Mutating an antibody against a Ralstonia ester cyclase

The target is an ester cyclase protein from Ralstonia, or possibly one domain of it: MTFRTDRYRTFPAFPGFSFQIERMVAEGDQVAAYLVFDGEHKSGVIDGIAPAGKRLRFSLLMLLTISDGKIIEKRAHFDRMDIHRQLSGEP

The starting antibody Fv, numbered sequentially along each chain: VH: QVQLQQWGAGLLKPSETLSLTCGVYGESISYYILSWVRQPPGKRLEWIGEILNDGRTNYHPSLKSRVTISLDMSKNQFSLNLTSVTAADTAVYFCARFKDIFTDGLDPWGQGTLVTVSS VL: DIQMTQSPSFVSASVGDRVTITCRASQGDDLGYAWYQQKPGKAPKLVIYAADTLQSGVPSRFSGSGSGTEFTLTISSLQPEDFATYYCQHSFDTISFGQGTKLEIK

A model of the two together, with the target as the first chain:
């Protein structure tokens, strides 16, 4: 199942990005998905950083709550500092 | 510092087209996602839609059939057209910029333009 | 579309008081929450974005918290310049605003 990875804002910033579910587990009305994002930062400002063509590769854990076949809640956990370091080139 | 300034006609008759322009100063519009928001008198803010730097748009479903947001890269401007206006479209209209493509915080905002649709 | 409920609708408070404003949505995305301050005749001003991140230049007495479908704005010690109307913003597929909380001096 491709979790909704084509958030239209992401598409122009990272042309040709990948956002793949590596693992998914479910319990009751909740789904936990471990995803990996991979793309090149070609446009748009992210965390105050202008695009410079840097590759961004990071993982995130997303917890989804499902009701009546619809996603009603999303919670995402990922390392914002790691993203900042990759895009800025700073250690 | 990025600044937004907006202009356009503020008094319309029913069935006319609302047309507003927002100029972005201090940075290229190609860096940001740009938006229009309106506020009817005494009521909450209503998001109208947004435009990405490649021209893609996302509009509120209740307005989608009547709204067009456009870019003019050469002038560093973007615009709002809303067709077939009625009294219900009377509001202060704001342009605004999303500060980041991953978050939905709007900063800065334009100064606002009161648009009144007569009866 | 997202149903937004902001509470309370009205707060009467004194300088130095602590105020908490709550926003509830029928659907939630943790990254989609923001808080705005609006004074009469002015454009809204961003206070908090990404649920809990303080906008540059906003005093540290403002804080945001919450997750999922419930988010709060707290002002720890009111100052005269904080009396205004506050709006939460939430996005999931579209962007919605709460109905506002008018904060007035007692």
């Amino acid at each position: 199942m491709t979790f909704r990875t084509d958030r239209y804002r992401t598409f122009p910033a990272f042309p040709g990005f990948s956002f793949q579910i590596e693992r998914m587990v479910a319990e009751g009305d909740q789904v936990a998905a471990y995803l990996v994002f991979d793309g090149e930062h070609k446009s748009g400002v992210i965390d105050g950083i202008a695009p410079a063509g840097k590759r961004l590769r990071f993982s995130l854990l997303m917890l989804l709550t499902i009701s009546d076949g619809k996603i009603i809640e999303k919670r995402a956990h990922f390392d914002r500092m790691d993203i900042h370091r990759q895009l800025s080139g700073e250690p | 510092q990025v600044q937004l300034q907006q202009w356009g006609a503020g008094l319309l008759k029913p069935s006319e087209t609302l047309s507003l322009t927002c100029g972005v100063y201090g940075e290229s519009i190609s860096y940001y996602i740009l938006s229009w928001v309106r506020q009817p008198p005494g009521k909450r803010l209503e998001w109208i839609g947004e435009i990405l730097n490649d021209g893609r748009t996302n509009y509120h479903p209740s307005l989608k059939s009547r709204v067009t947001i456009s870019l003019d890269m050469s002038k560093n401007q973007f615009s709002l057209n809303l067709t077939s206006v009625t009294a219900a479209d009377t509001a202060v209209y704001f342009c605004a910029r999303f500060k980041d493509i991953f978050t939905d915080g709007l900063d800065p905002w334009g100064q606002g333009t009161l648009v009144t649709v007569s009866s | 579309d997202i149903q937004m409920t902001q509470s309370p609708s009205f707060v009467s408070a004194s300088v130095g008081d602590r105020v908490t404003i709550t926003c509830r949505a029928s659907q939630g995305d943790d990254l989609g929450y923001a808080w705005y301050q609006q004074k009469p005749g002015k454009a809204p001003k961003l206070v908090i974005y990404a649920a809990d991140t303080l906008q540059s230049g906003v005093p540290s007495r403002f804080s945001g918290s919450g997750s999922g479908t419930e988010f709060t704005l707290t002002i720890s010690s009111l100052q005269p310049e904080d009396f205004a109307t506050y709006y939460c913003q939430h996005s999931f597929d579209t962007i919605s605003f709460g109905q506002g909380t008018k904060l007035e001096i007692k």

Every structure and binding effect here is computed, not measured.

How would binding shift with heavy Phe102→Leu, heavy Asp104→Tyr and light Asp29→Phe? In the starting design, our first reference, these residues touch the target's Ile46, Arg9 and Lys74, respectively. Binding would probably not shift. Leu102 and Phe29 keep the same partners, while Tyr104 trades a salt bridge for packing on target Arg9 and Thr10, so gains and losses may cancel.

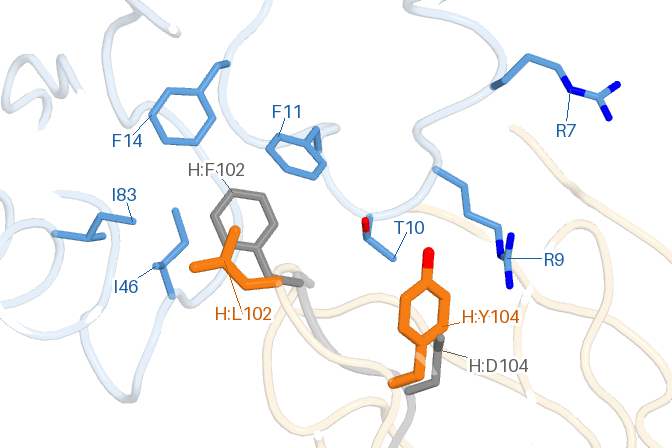
Heavy Phe102→Leu and Asp104→Tyr near target Arg9, Thr10 and Ile46, with old side chains gray, new ones orange and target residues blue. In every panel, a dashed line is a polar contact in that particular model; the text counts only contacts that most of the models share.

What would heavy Tyr32→Trp, Arg56→Tyr and Asp100→Asn do to engagement? Tyr32 rests on target Val45, Arg56 on Phe11, and Asp100 on Ile46 while hydrogen bonding to Asp47's backbone. Engagement is probably far weaker. The variant has no reliable modelled placement, so contacts cannot say why.

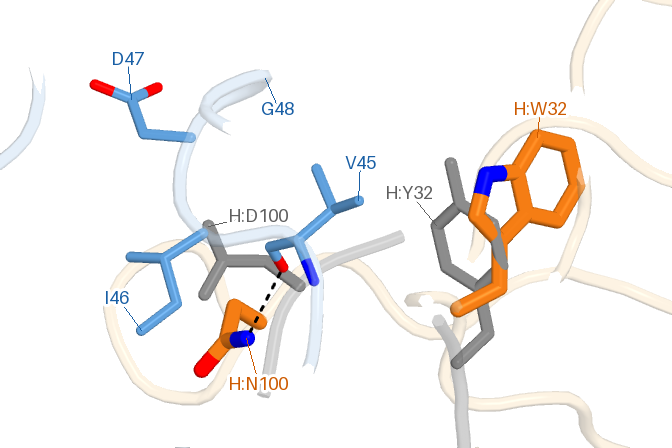
Heavy Asp100→Asn and Tyr32→Trp beside target Val45, Ile46 and Asp47.

Do light Gln27→Val, Gly28→Gln and Leu31→Asp make a tighter or looser binder? Gln27 touches target Ile72, Gly28 pairs its backbone with Ile72 and Lys74, and Leu31 meets Phe78. Looser, the prediction says. No convincing complex emerges, though losing glycine's flexibility and putting a charge beside a phenylalanine could both be costly.

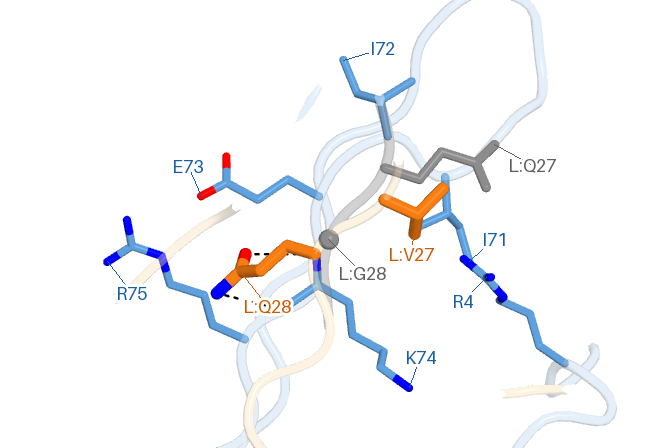
Light Gly28→Gln and Gln27→Val by target Ile72 and Lys74.

Is a variant with heavy Leu52→Asn, light Asp30→Asn and light Phe92→Trp a poorer binder? Leu52 touches target Tyr8 and Pro12, Asp30 meets Lys74 and Arg75, and Phe92 lies against Ile71 and Lys74. No, it is predicted to bind better, and becomes the reference. Asn52 keeps only Pro12, Asn30 adds a hydrogen bond to the target's Ala76 backbone, and Trp92 offers the same partners a larger ring. The added bond and surface may both help.

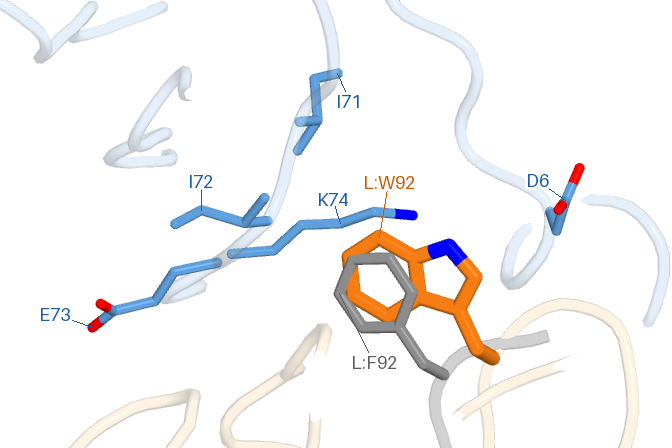
Light Phe92→Trp against target Ile71 and Lys74.

How would binding respond to heavy Tyr31→Trp, Tyr32→Leu and Asn52→Leu? Both tyrosines touch target Val45, Tyr31 also reaches Pro51, and Asn52 sits on Pro12. It would likely weaken. Trp31 adds target Ala50, Leu32 keeps Val45, and Leu52 moves to Tyr8 and Arg9. These contacts don't explain the decline.

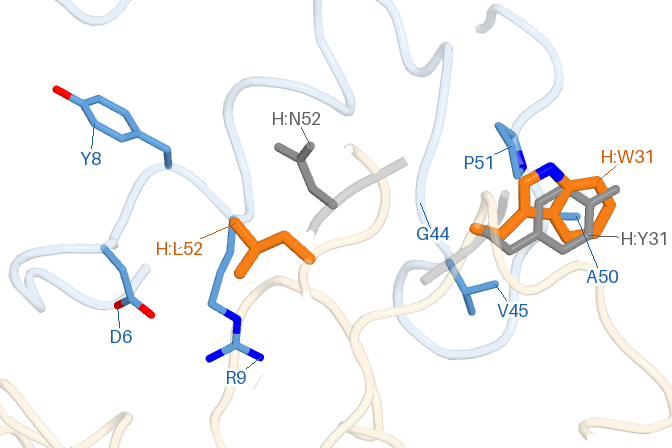
Heavy Tyr31→Trp and Asn52→Leu with target Tyr8, Arg9, Val45 and Pro51.

What follows from light Gly28→Asn and Leu31→Thr? Gly28 bonds to the target strand at Ile72 and Lys74, and Leu31 touches Phe78. Probably much weaker engagement, with no dependable binding arrangement. Both positions also changed in round three, suggesting that at least one is sensitive.

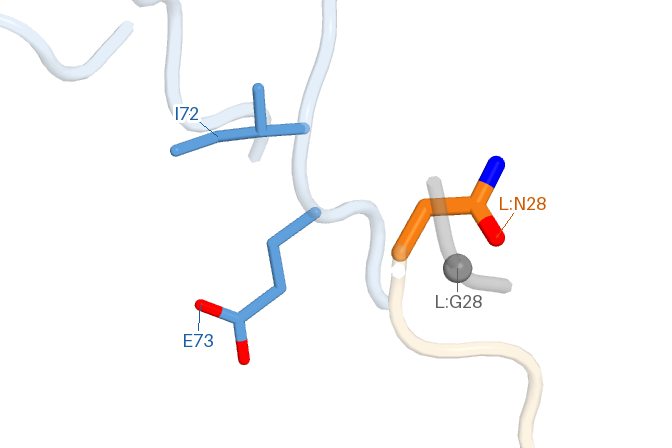
Light Gly28→Asn next to target Ile72 and Glu73.

Is binding tighter or looser with heavy Glu50→Arg, light Gln27→Val and light Leu31→Gln? Glu50 has no consistent partner in this reference, while the other two touch target Ile72 and Phe78. Neither; predicted affinity roughly matches the reference. The antibody shifts, Val27 keeps Ile72, and Gln31 bonds to the target's Ala76 backbone, perhaps offsetting repulsion between Arg50 and target Arg9. Light Leu31 is apparently replaceable, which turns suspicion toward Gly28.

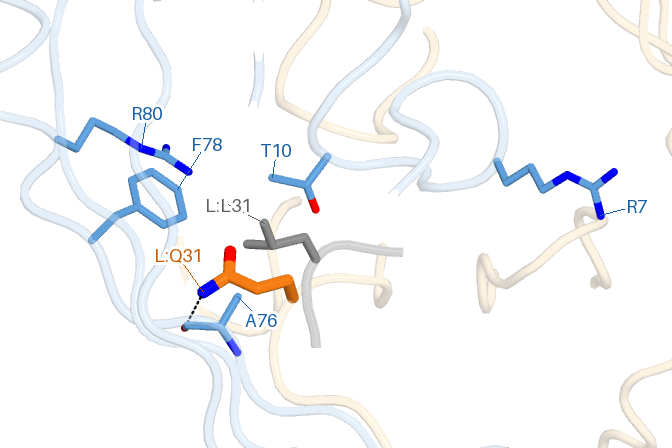
Light Leu31→Gln near target Ala76 and Phe78.

Do heavy Tyr31→Thr, light Leu31→Ile and light Asp93→Tyr give a poorer binder? Tyr31 covers target Val45 and Pro51, Leu31 meets Phe78, and Asp93 grazes Arg4. Yes, poorer by prediction. Tyr93 reaches target Asp6 and Arg9, but Thr31 keeps only its backbone bond to Val45 and Ile31 has no stable partner. Heavy Asp100 also nears target Asp47, so repulsion may compound the lost packing.

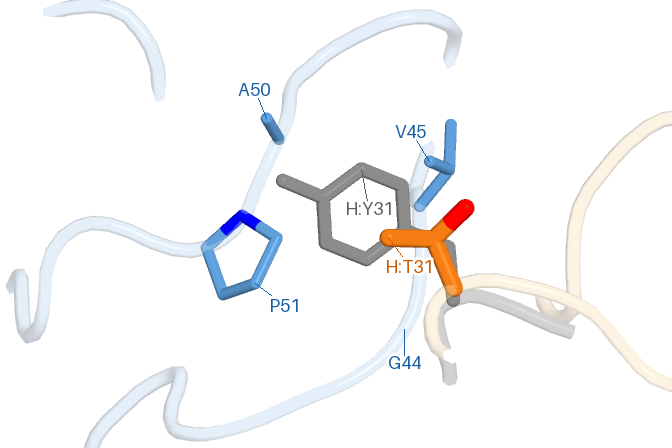
Heavy Tyr31→Thr beside target Val45 and Pro51.

Which way would binding move with heavy Asn53→Tyr, light Gly28→Asp and light Leu31→Ile? Asn53 hydrogen bonds to target Ser43, Gly28 to Ile72 and Lys74, and Leu31 packs against Phe78. It would likely weaken. Tyr53 spreads over target Pro12, Ala13, Ser43 and Gly44, and Ile31 turns to Arg4. Asp28 gains a salt bridge with target Arg75 but loses the Ile72 bond and sits near the like-charged Glu73. Disturbed strand pairing may outweigh the new contacts.

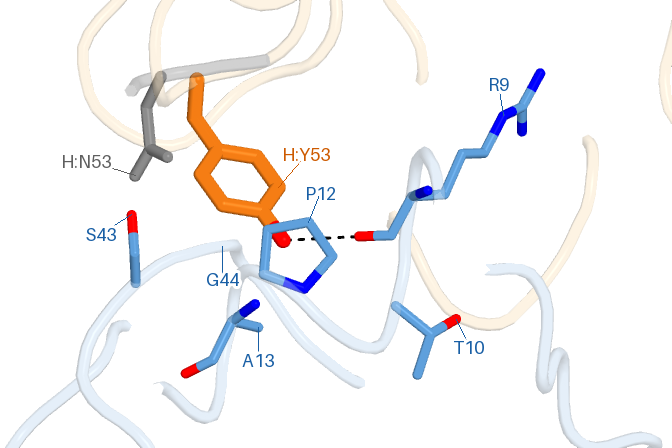
Heavy Asn53→Tyr among target Pro12, Ala13, Ser43 and Gly44.

What would heavy Tyr31→Gly and light Asp93→Asn mean for engagement? Tyr31 packs on target Val45 and Pro51, and Asp93 brushes Arg4. Probably no change. Gly31 keeps the backbone hydrogen bond to Val45, and Asn93 only skims the target's N-terminal residues. Heavy position 31 may matter more for its backbone than its ring.

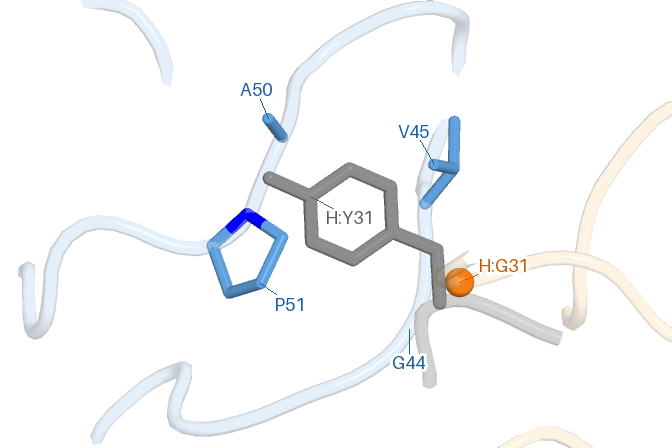
Heavy Tyr31→Gly by target Val45 and Pro51.

Do heavy Asn52→Asp, light Asn30→Met and light Leu31→Ala tighten or loosen binding? Asn52 touches target Pro12, Asn30 engages Lys74 through Ala76, and Leu31 meets Phe78. Binding is predicted to loosen. The antibody repositions, Asp52 barely reaches Pro12, and Met30 and Ala31 pick up target Thr2. Giving up the Ala76 bond and the Phe78 contact could be the cost.

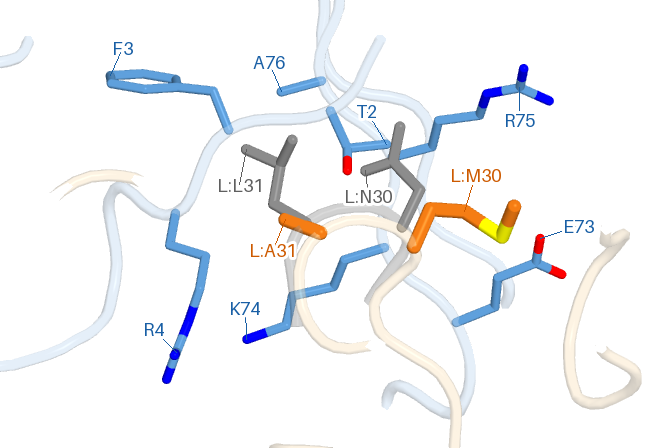
Light Asn30→Met and Leu31→Ala near target Thr2, Arg75 and Ala76.

Is the binder poorer with heavy Tyr31→Val, light Asp29→Gly and light Trp92→Leu? Tyr31 touches target Val45 and Pro51, both light residues touch Lys74, and Trp92 also meets Ile71. Yes, far poorer in the prediction, with no trustworthy placement. Since heavy position 31 tolerated glycine, stripping the packing around Lys74 seems the likelier cause.

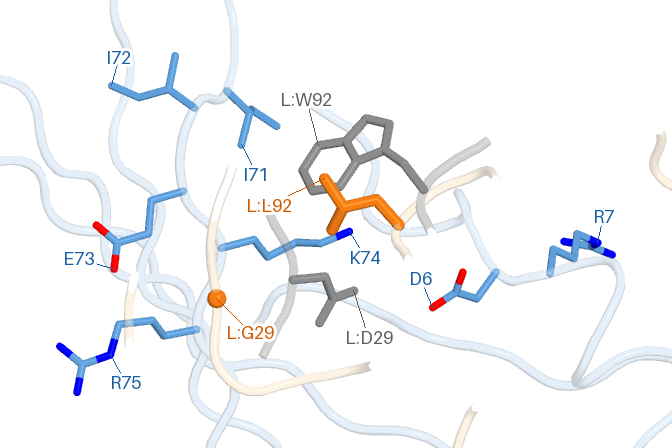
Light Trp92→Leu and Asp29→Gly around target Ile71 and Lys74.

How would binding shift with heavy Asp104→Tyr and light Asp29→Phe? Asp104 now lacks a steady partner, and Asp29 lies against target Lys74. It would probably strengthen, making this the reference. As the antibody resettles, Tyr104 bonds to the target's Arg9 backbone and packs on Arg9, Phe11 and Pro12, while Phe29 spans Thr10 and Lys74. Rings can suit the long stems of arginine and lysine. Unlike round one, this variant keeps heavy Phe102, which gains target Phe58, and carries round four's mutations; either difference could matter.

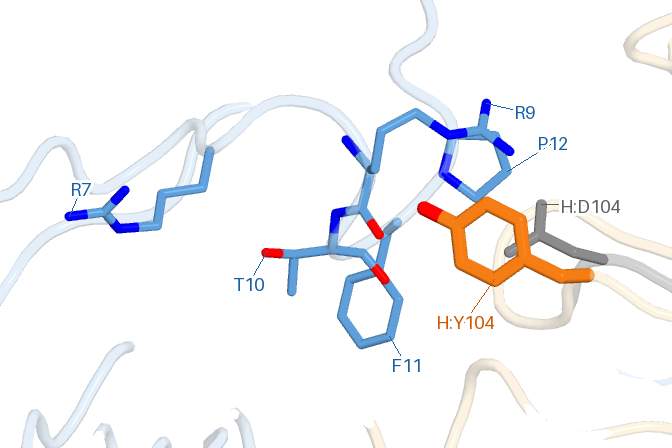
Heavy Asp104→Tyr against target Arg9, Phe11 and Pro12.

What comes of reverting heavy Tyr104→Asp and light Phe29→Asp while adding light Trp92→Tyr? The first two hold their new contacts around target Arg9 and Lys74, and Trp92 lies along Ile71 to Lys74. Probably weaker engagement. In a shifted complex, Asp104 forms salt bridges with target Arg4 and Arg9 and Asp29 keeps Lys74, but Tyr92 hardly makes contact. Charge pairing apparently cannot make up for the lost aromatic packing.

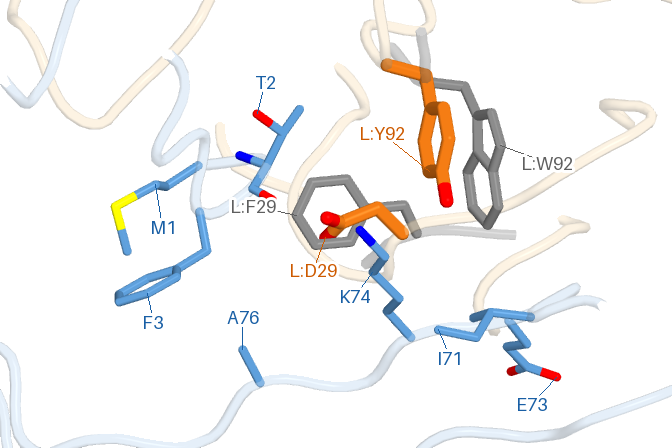
Light Trp92→Tyr and Phe29→Asp by target Ile71 and Lys74.

Is binding tighter or looser with heavy Asp54→Phe, heavy Arg56→Glu and light Phe29→Tyr? Asp54 and Arg56 only graze the target around Pro15, while Phe29 touches Thr10 and Lys74. Tighter, as modelled, and all three carry forward. The antibody moves again: Phe54 packs on target Pro12 and Ser43, Tyr29 keeps Lys74, and the backbones of heavy Glu50, Ile51 and Glu56 hydrogen bond to target Tyr8. A better-seated heavy CDR2 is a plausible explanation, though no mutation is tested alone.

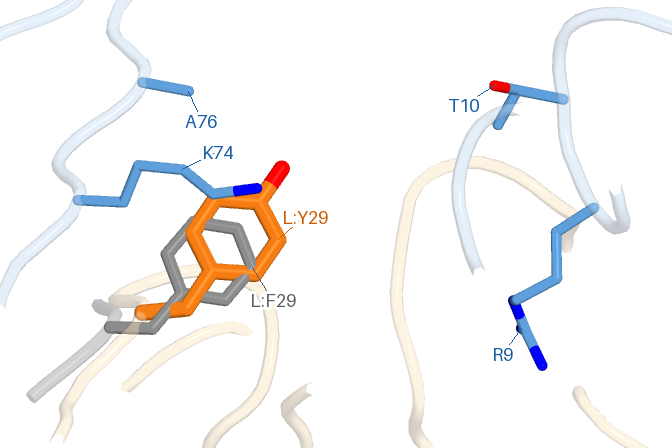
Light Phe29→Tyr beside target Thr10 and Lys74.

Do heavy Glu56→Asn and Ile101→Leu make a poorer binder? Glu56 packs on and bonds to target Tyr8, while Ile101 touches Gly44 and Ile46 and pairs its backbone with Val45. Yes, it is predicted to be poorer. Leu101 swaps Gly44 for target Arg9, and both Asn56 and heavy Glu50 lose their backbone bonds to Tyr8, which may explain the drop.

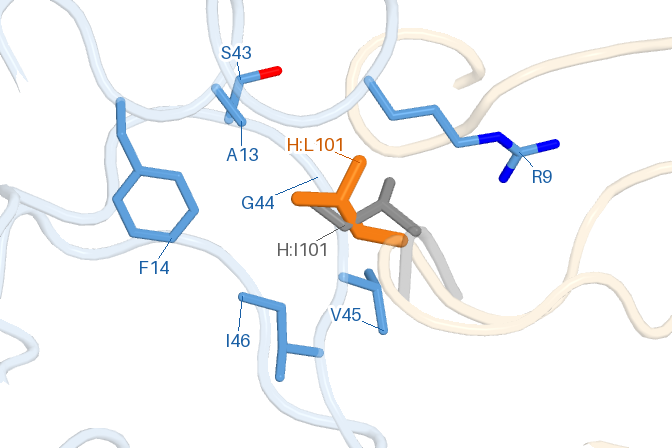
Heavy Ile101→Leu near target Arg9, Gly44, Val45 and Ile46.

The best design comes from round fifteen and is predicted to bind far better than the start, with moderate confidence in its interface. It carries heavy Leu52→Asn, Asp54→Phe, Arg56→Glu and Asp104→Tyr, plus light Asp29→Tyr, Asp30→Asn and Phe92→Trp: VH: QVQLQQWGAGLLKPSETLSLTCGVYGESISYYILSWVRQPPGKRLEWIGEINNFGETNYHPSLKSRVTISLDMSKNQFSLNLTSVTAADTAVYFCARFKDIFTYGLDPWGQGTLVTVSS VL: DIQMTQSPSFVSASVGDRVTITCRASQGYNLGYAWYQQKPGKAPKLVIYAADTLQSGVPSRFSGSGSGTEFTLTISSLQPEDFATYYCQHSWDTISFGQGTKLEIK

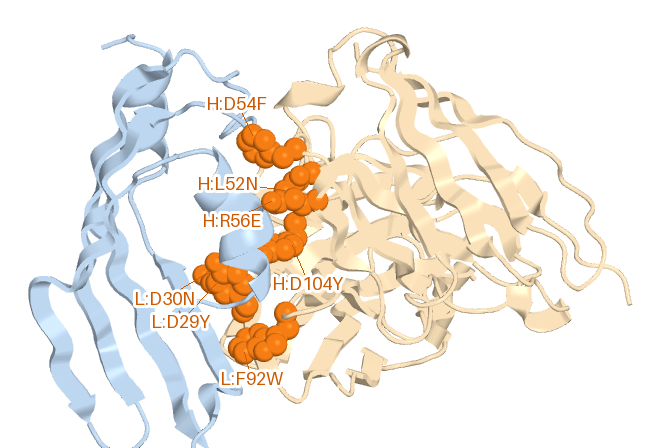
The final complex, with the target pale blue, the binder pale orange and side chains that differ from the start as orange spheres.

So what does this target want? Along its Ile71 to Ala76 strand, the predictions favor backbone pairing from a glycine at light 28, a hydrogen-bonding asparagine at light 30, and aromatic rings at light 29 and 92 against Lys74. Around target Tyr8, Arg9 and Pro12, they favor rings at heavy 54 and 104, with Asn52 and Glu56 in a loop that bonds to Tyr8. At target Val45 and Ile46, they favor keeping the backbone bonds from heavy 31 and 101 and the packing of heavy Tyr32, Ile101 and Phe102.

The predictions disfavor replacing light Gly28, shrinking light Trp92, placing acids near target Glu73 or Asp47, and trading aromatic packing for salt bridges. Because mutations always came in groups, these preferences are inferences about each position.